The target is a DUF4376 domain-containing protein from Nitrobacteraceae.

Target sequence: MRYNPLDWYWLADDGRVYSSAQQARVPDDDAAWLVRQGSGAWTPWPRDEAGEQTDAALQWVLAPYGLFVDLLAYAADARWRREVGGITVAGVSVATDDRSKQMIIGARIAADADSNWSTSWVAADGSIVPVNATTIIAISDAVQAHVNDCFTAYALVKADIDSGEITTIAEIDAAFAA

Starting binder sequence: VGEIDPDMSEEEAIEQLREAAEEYGVDFSEFFDENGRLKEAPISDFFARHLRKSPNRNLADLLLLLLSFMA

Predicted complex (target, then binder):
Amino acid sequence: MRYNPLDWYWLADDGRVYSSAQQARVPDDDAAWLVRQGSGAWTPWPRDEAGEQTDAALQWVLAPYGLFVDLLAYAADARWRREVGGITVAGVSVATDDRSKQMIIGARIAADADSNWSTSWVAADGSIVPVNATTIIAISDAVQAHVNDCFTAYALVKADIDSGEITTIAEIDAAFAA
Amino acid sequence: VGEIDPDMSEEEAIEQLREAAEEYGVDFSEFFDENGRLKEAPISDFFARHLRKSPNRNLADLLLLLLSFMA
Repeated sequence: MRYNPLDWYWLADDGRVYSSAQQARVPDDDAAWLVRQGSGAWTPWPRDEAGEQTDAALQWVLAPYGLFVDLLAYAADARWRREVGGITVAGVSVATDDRSKQMIIGARIAADADSNWSTSWVAADGSIVPVNATTIIAISDAVQAHVNDCFTAYALVKADIDSGEITTIAEIDAAFAA
Repeated sequence: VGEIDPDMSEEEAIEQLREAAEEYGVDFSEFFDENGRLKEAPISDFFARHLRKSPNRNLADLLLLLLSFMA
């Protein structure tokens, strides 16, 4: 049977079954799974470094295909993508990747120590923007608020996934878009 | 390891595994049992180490293909 990671099944020794077409666990008596089990359209659930067939090990294999082992894995990725996706502060496009956040902290420290501090800042869109102490402090505060908002949204999404209130990727995307 | 053809034979997939082992400095013979058959545990361990570190579609394709031959 020719493998197709977008329409495939993974089976663990303990009977757990994951379907990539559904991006979800399926019952071991699922009718579609039983047909595919008989036709060989499945592989053993991957093992981690300890030899255990874990959700983390499966997620590592799924990630290159843009697939997620469960909704929580998808939500964690959505939270990260929003966190590092940049923000706009006072008309300035501000990159929020980890390196940019570190540079902003360094600039904030300098501005806190010198109210006359200024620089030529490279904005997220590549433009060079003059930034004074007041502006970099506002940028720093906005970045911190943005990171906090991403994790606050993730906590709410996680609670709704755990309770069954959120059951789809589209609902997760909508929650992070707000 | 280059792009993986899903129609690749087991022999061709094993050659890709040999190339991956050389690239990462791993003893290729550890992937086989005394009968020359692929051993799931060493293969899964090798791929887990490298896929955990960063996503790699070629390695994931190769793992999926190798696991399919062992199923």

All structures and binding effects are computed rather than measured, and they may be mistaken.

Trial 1 makes Leu65→Phe in helix 3 of the binder, and engagement with the target is predicted to fade. Leu65 rests against target Tyr3. Phenylalanine keeps the hydrophobic character but adds a broad, rigid ring, which may fit poorly beside the tyrosine. The variant has no reliable bound model in which to check this, and the starting sequence remains the working design.

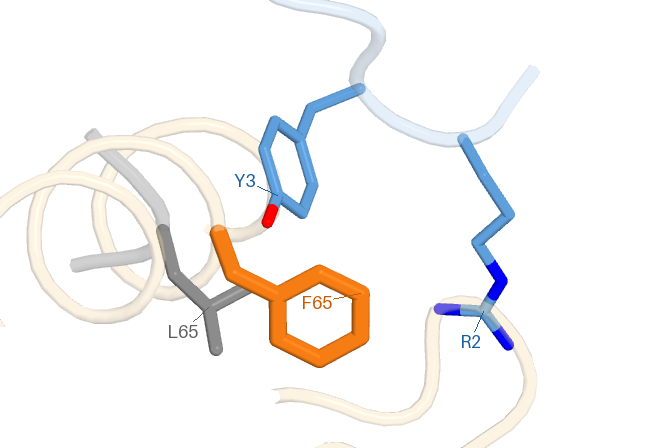
Leu65→Phe beside target Arg2 and Tyr3, with the old side chain in gray, the new one in orange and target residues in blue. In every panel, a dashed line is a polar contact in that particular model; the discussion ignores those that don't recur across predictions.

Trial 2, Arg52→Trp in helix 2, is classed as strongly affinity-reducing in the prediction. Arg52 forms a salt bridge with target Glu49 and lies against target Trp60. Tryptophan cannot supply the charge, and its indole may be too bulky for a space occupied by a flexible chain, although its placement is uncertain. Arg52 stays.

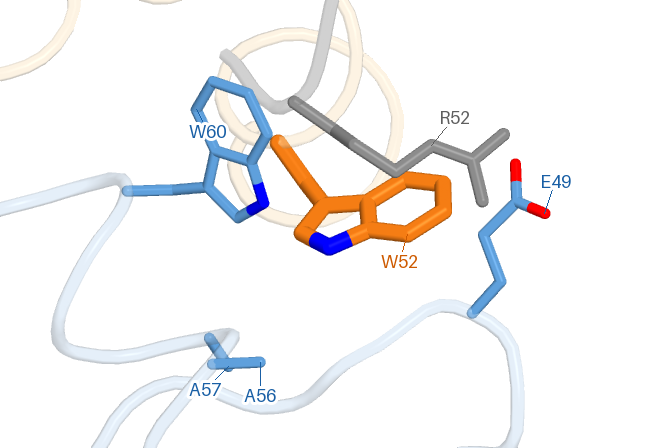
Arg52→Trp with target Glu49, Ala56, Ala57 and Trp60.

Trial 3 introduces Glu40→Leu in helix 2, and predicted affinity goes down. Glu40 pairs with the positive charge of target Arg47, which leucine cannot do. Loss of that attraction is a plausible cause, but the variant cannot be placed on the target with confidence. The replacement is dropped.

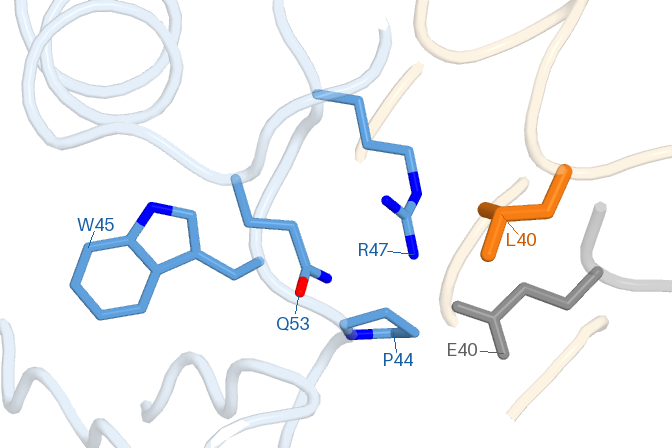
Glu40→Leu near target Pro44, Trp45, Arg47 and Gln53.

Trial 4 combines Ala60→Val + Leu64→Phe in helix 3, and modelled engagement fades sharply. Ala60 sits against target Pro64 and Tyr65, while Leu64 nestles among target Tyr3, Pro5, Trp8, Trp10 and Thr43. Both replacements enlarge side chains already in contact, which suggests crowding. No dependable complex emerges, the two effects cannot be separated, and neither replacement is kept.

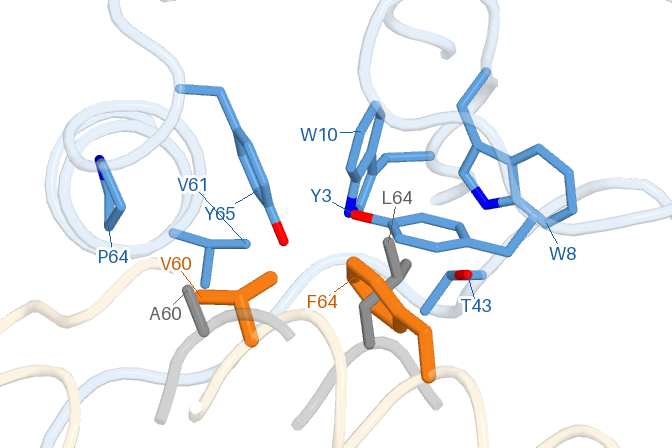
Ala60→Val + Leu64→Phe among target Tyr3, Trp8, Trp10, Thr43, Val61, Pro64 and Tyr65.

Trial 5, Leu51→Ile + Asp61→Pro, is predicted to be strongly affinity-reducing. Leu51 in helix 2 only grazes target Trp60 and Val61. Asp61 in helix 3 contacts target Tyr3 and hydrogen-bonds to target Tyr65. Proline lacks both the carboxylate and a backbone amide hydrogen, so it could disturb the helix as well as these contacts. The bound arrangement is unresolved, however, and isoleucine may contribute. Both are discarded.

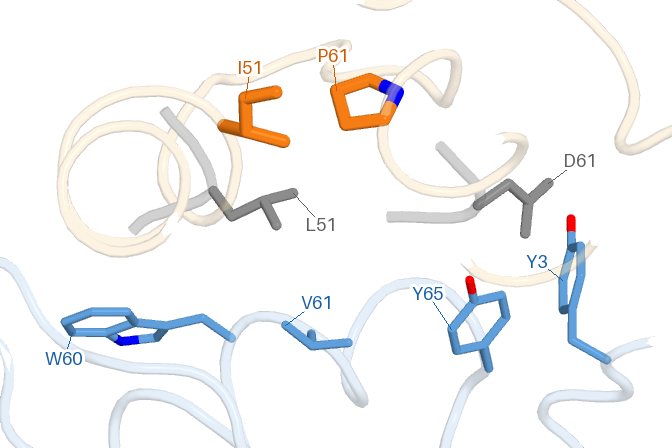
Leu51→Ile + Asp61→Pro overlaid on the working design's pose, with target Tyr3, Trp60, Val61 and Tyr65.

Trial 6 makes Ser44→Asn + Leu63→Tyr, and predicted affinity goes up. Position 44 in helix 2 lies against target Arg47 with either side chain. In helix 3, Leu63 merely brushes target Val61, whereas Tyr63 packs against target Pro46 and Val61 and hydrogen-bonds to the backbone of target Arg47. A ring tipped with a hydroxyl appears to suit this mix of nonpolar surface and exposed backbone, though its effect is not isolated. Binder Asp7 loses its packing against target Arg2, and binder Glu40 loses its salt bridge, so that bridge is evidently dispensable here. Both replacements enter the working design.

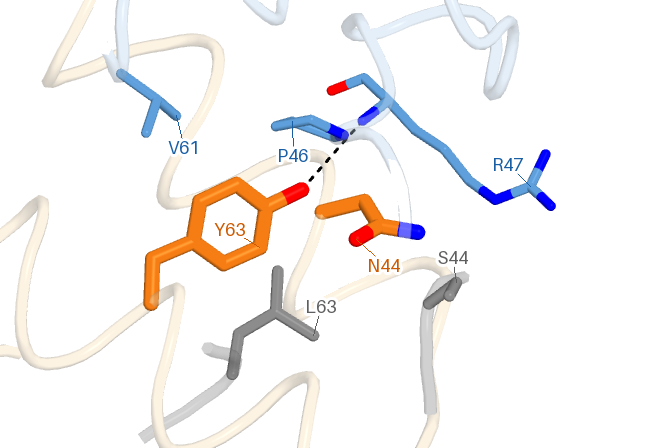
Ser44→Asn + Leu63→Tyr with target Pro46, Arg47 and Val61.

Trial 7 places Pro55→Gln + Asn56→Val in the loop before helix 3, and engagement is expected to weaken greatly. Pro55 contacts target Ala63 and Pro64, and Asn56 just reaches the latter. Proline restricts the backbone, and asparagine adopts turn conformations that valine disfavors, so the pair may alter the loop's shape. No trustworthy pose confirms this, and the original loop stays.

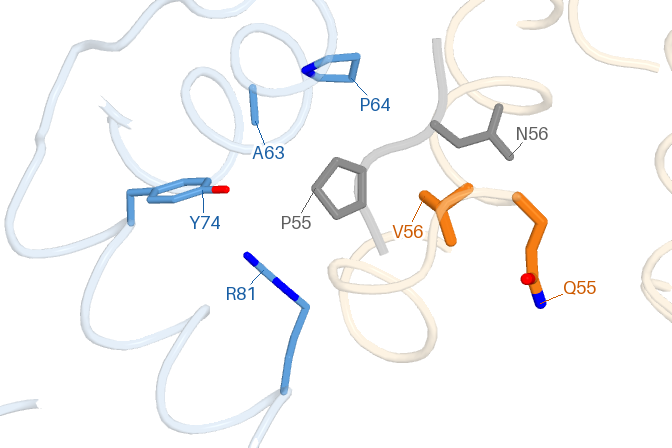
Pro55→Gln + Asn56→Val overlaid on the working design's pose, with target Ala63, Pro64, Tyr74 and Arg81.

Trial 8, Arg52→Asn, is computed to be affinity-reducing. In the current working design, Arg52 leans on target Trp60 without its earlier salt bridge. Asn52 keeps that contact and adds a hydrogen bond to the same tryptophan, so the contacts do not explain the decline. Together with trial 2, the result suggests a preference for arginine's flexible reach or positive charge. Arg52 is retained.

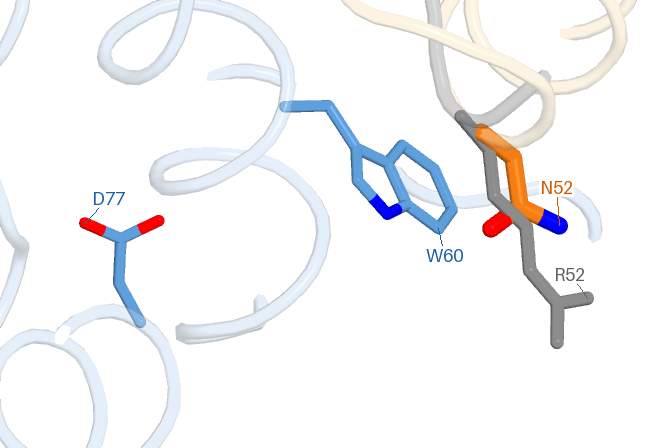
Arg52→Asn with target Trp60 and Asp77.

Trial 9 pairs Leu51→Val + Ala60→Ile, and predicted affinity falls steeply. Leu51 makes only glancing contact with target Trp60 and Val61, while Ala60 fits against target Pro64 and Tyr65. Both new residues branch close to the backbone, which helices tend to disfavor, and isoleucine needs much more room than alanine. Either factor could matter, as the variant's binding geometry is uncertain. Neither replacement is kept.

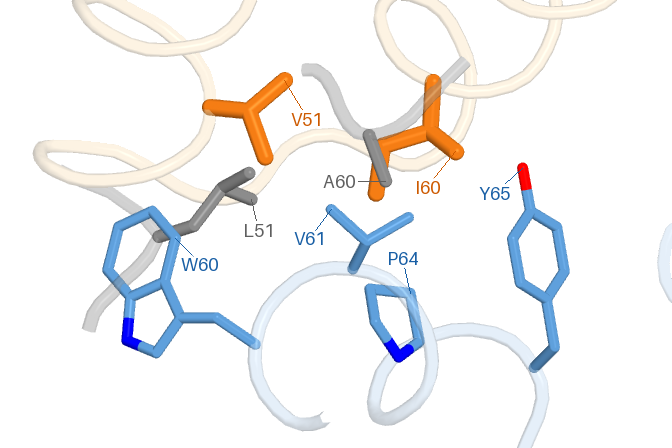
Leu51→Val + Ala60→Ile with target Trp60, Val61, Pro64 and Tyr65.

Trial 10 makes Tyr63→Glu, and predicted engagement fades markedly. The replacement removes the ring that covers target Pro46 and Val61, along with the hydroxyl that can donate a hydrogen bond to the backbone of target Arg47. A carboxylate is probably a poor match for this largely nonpolar patch. Although no reliable complex is obtained, this single replacement supports an important role for Tyr63, which stays.

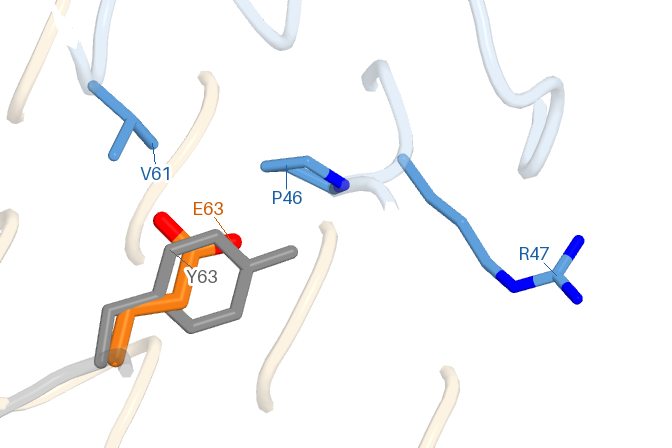
Tyr63→Glu overlaid on the working design's pose, with target Pro46, Arg47 and Val61.

Trial 11 introduces Leu64→Thr in helix 3, and computed affinity rises. Leu64 touches target Trp10, Thr43, Val61 and Tyr65, whereas the smaller Thr64 touches target Tyr3 and Thr43. Further along the helix, binder Leu67 gains contact with target Pro46, and binder Ser68 hydrogen-bonds to target Thr43. Binder Asp7 also regains its packing against target Arg2. In exchange, binder Pro55, Ala60 and Asp61 give up some interactions with target Pro64 and Tyr65. The smaller side chain may let the helix settle toward the target loop carrying Thr43. Thr64 joins the working design.

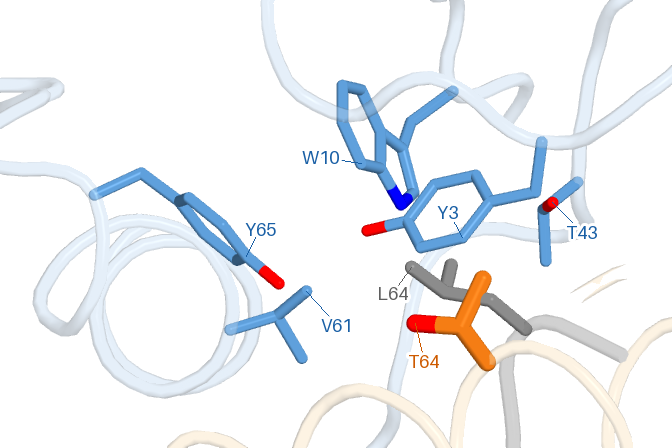
Leu64→Thr among target Tyr3, Trp10, Thr43, Val61 and Tyr65.

Trial 12, Ala20→Tyr + Asp61→Tyr, receives an affinity-reducing prediction. Position 20 in helix 1 has no persistent target contact with either residue. Asp61 packs against and hydrogen-bonds to target Tyr65, while Tyr61 meets target Tyr3 instead. Binder Pro55 and Tyr63 gain contacts, but binder Leu51 leaves target Trp60. The lost hydrogen bond may outweigh the added packing, although an indirect effect from position 20 remains possible. Both replacements are dropped.

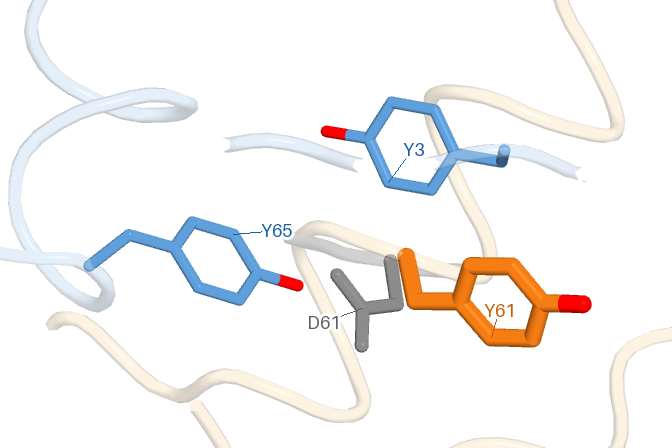
Asp61→Tyr with target Tyr3 and Tyr65.

Trial 13 makes Pro6→Trp in the binder's N-terminal loop, and predicted affinity is essentially flat. Pro6 lies against target Arg2 and Tyr3. Trp6 keeps both contacts, reaches target Trp8 and hydrogen-bonds to the backbone of target Met1. Contacts elsewhere are reshuffled, and the losses include those of binder Asp7 with target Arg2 and binder Leu51 with target Trp60. The gains and losses may cancel, and the working design keeps Pro6.

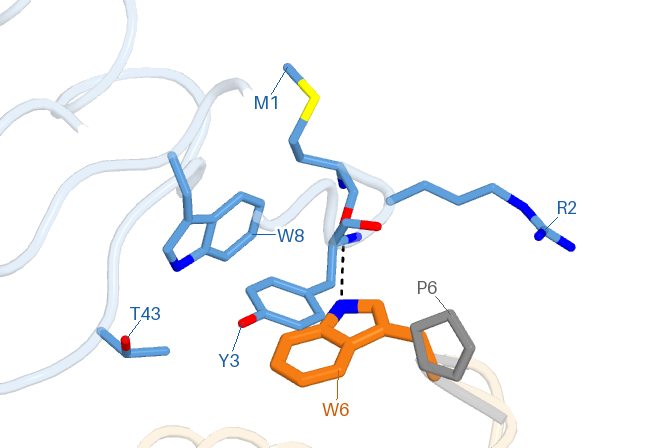
Pro6→Trp with target Met1, Arg2, Tyr3, Trp8 and Thr43.

Trial 14 combines Arg57→Lys + Ala71→Arg, and engagement is predicted to intensify. In helix 3, Lys57 preserves the packing against target Pro64 and Tyr65 but loses arginine's hydrogen bond to the target backbone. At the binder's C-terminus, Ala71 touches only target Pro44. Arg71 extends over target Gly40, Trp42 and Pro44 and hydrogen-bonds to the backbone of the glycine and the tryptophan. A long side chain rich in hydrogen-bond donors suits an exposed loop, making Arg71 a plausible source of the gain, though neither replacement is tested alone. Both are carried forward.

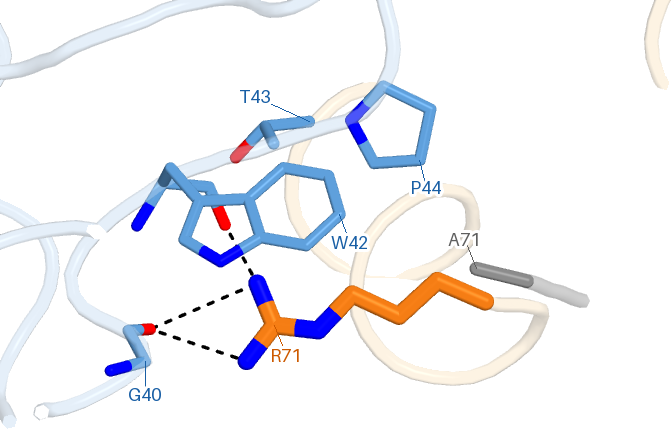
Ala71→Arg with target Gly40, Trp42, Thr43 and Pro44.

Trial 15, Glu22→Arg + Ala60→Val, is modelled as affinity-reducing. Position 22 in helix 1 makes no lasting target contact before or after. Ala60 now touches target Val61, and Val60 adds target Pro64. Binder Tyr63 regains target Val61, while binder Ala48 loses target Trp60. Extra bulk at position 60 may shift how the helices sit, in keeping with trials 4 and 9, but the charge reversal could also contribute. Neither is adopted.

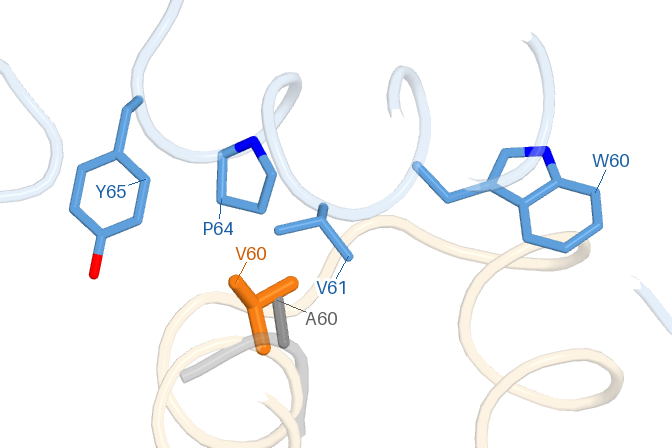
Ala60→Val with target Trp60, Val61, Pro64 and Tyr65.

Trial 16 makes Asp45→Tyr + Lys57→Phe, and expected affinity drops sharply. In helix 2, Tyr45 packs against target Glu49, which Asp45 scarcely reaches. Phe57 retains lysine's partners, target Pro64 and Tyr65. Elsewhere, binder Asp61 shifts its packing from target Tyr65 to target Tyr3, and binder Ser68 loses its hydrogen bond to target Thr43. One or both rings may unseat helix 3, although these changes do not fully explain so large a decline. The working design is unchanged.

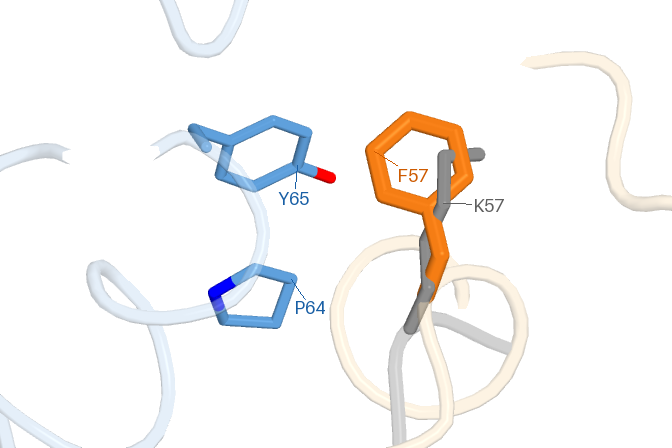
Lys57→Phe with target Pro64 and Tyr65.

Trial 17 introduces Leu51→Phe in helix 2, and computed engagement weakens. Leu51 now rests on target Trp60. Phe51 keeps that contact and adds target Val61, and the salt bridge between binder Glu40 and target Arg47 returns. These contacts do not account for the result, though strain from fitting the larger ring is one possibility. Leu51 stays.

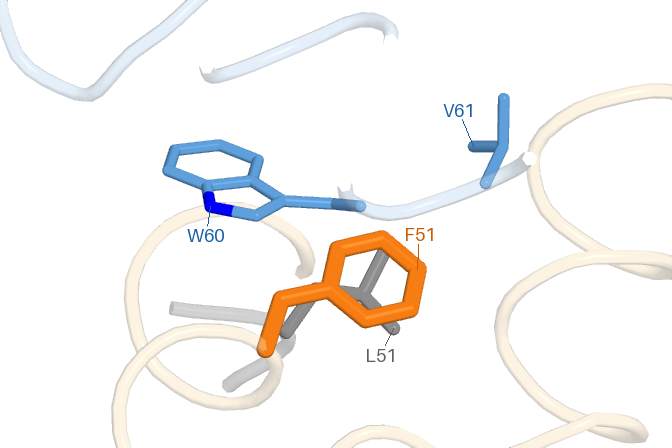
Leu51→Phe with target Trp60 and Val61.

Trial 18, Asn44→Trp in helix 2, is predicted to be roughly affinity-neutral. Both side chains lie against target Arg47, and tryptophan also reaches target Gly51. The position appears to have room for a large ring while gaining little from it. Asn44 is retained.

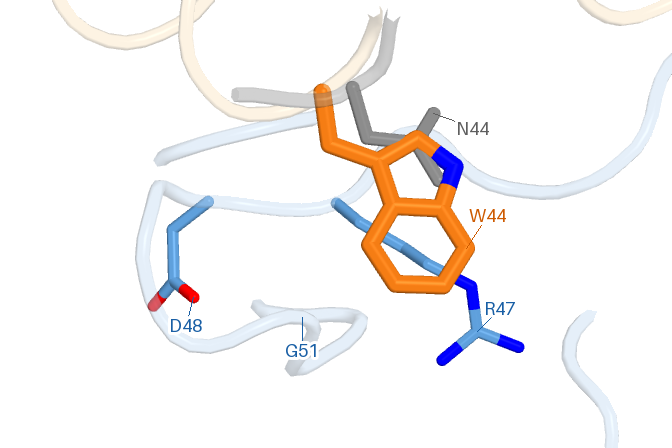
Asn44→Trp with target Arg47, Asp48 and Gly51.

The best design overall is the working design from trial 14, which carries Ser44→Asn + Arg57→Lys + Leu63→Tyr + Leu64→Thr + Ala71→Arg. It ranks far above the starting design in the predictions, and its interface is modelled with confidence.

Final binder sequence: VGEIDPDMSEEEAIEQLREAAEEYGVDFSEFFDENGRLKEAPINDFFARHLRKSPNKNLADLYTLLLSFMR

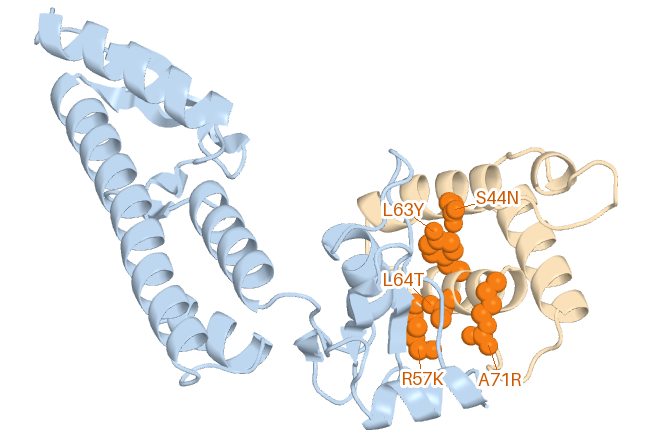
The whole final complex, with the target in pale blue, the binder in pale orange and the side chains that differ from the start as orange spheres.

Against this target, the predictions favor a binder whose helix 3 and C-terminus combine packing with hydrogen bonds to the target's loops. They favor tyrosine at binder position 63, against target Pro46 and the Arg47 backbone, and threonine over leucine at position 64. Binder Leu67 and Ser68 meet target Thr43, and binder Asp61 provides a short polar partner for target Tyr65. Arginine at position 71, reaching the backbone of target Gly40 and Trp42, is favored in combination with lysine at position 57.

On helix 2, the preferred residues are leucine at position 51 and arginine at position 52. These join binder Ala48 around target Trp60, and the arginine also pairs with target Glu49. Binder Pro6 and Asp7 cover the target's N-terminal segment. Positions 6 and 44 accept tryptophan without clear benefit.

The predictions disfavor glutamate at binder position 63, phenylalanine at 51 or 65, tryptophan or asparagine at 52, and leucine at 40. On the weaker evidence of paired replacements, they also favor keeping alanine at 60, aspartate at 61 and the Pro55–Asn56 loop, and avoiding aromatic rings at 45 and 57 together. Added bulk often brings new contacts without improving predicted binding, so a replacement is best judged by its effect on the whole interface.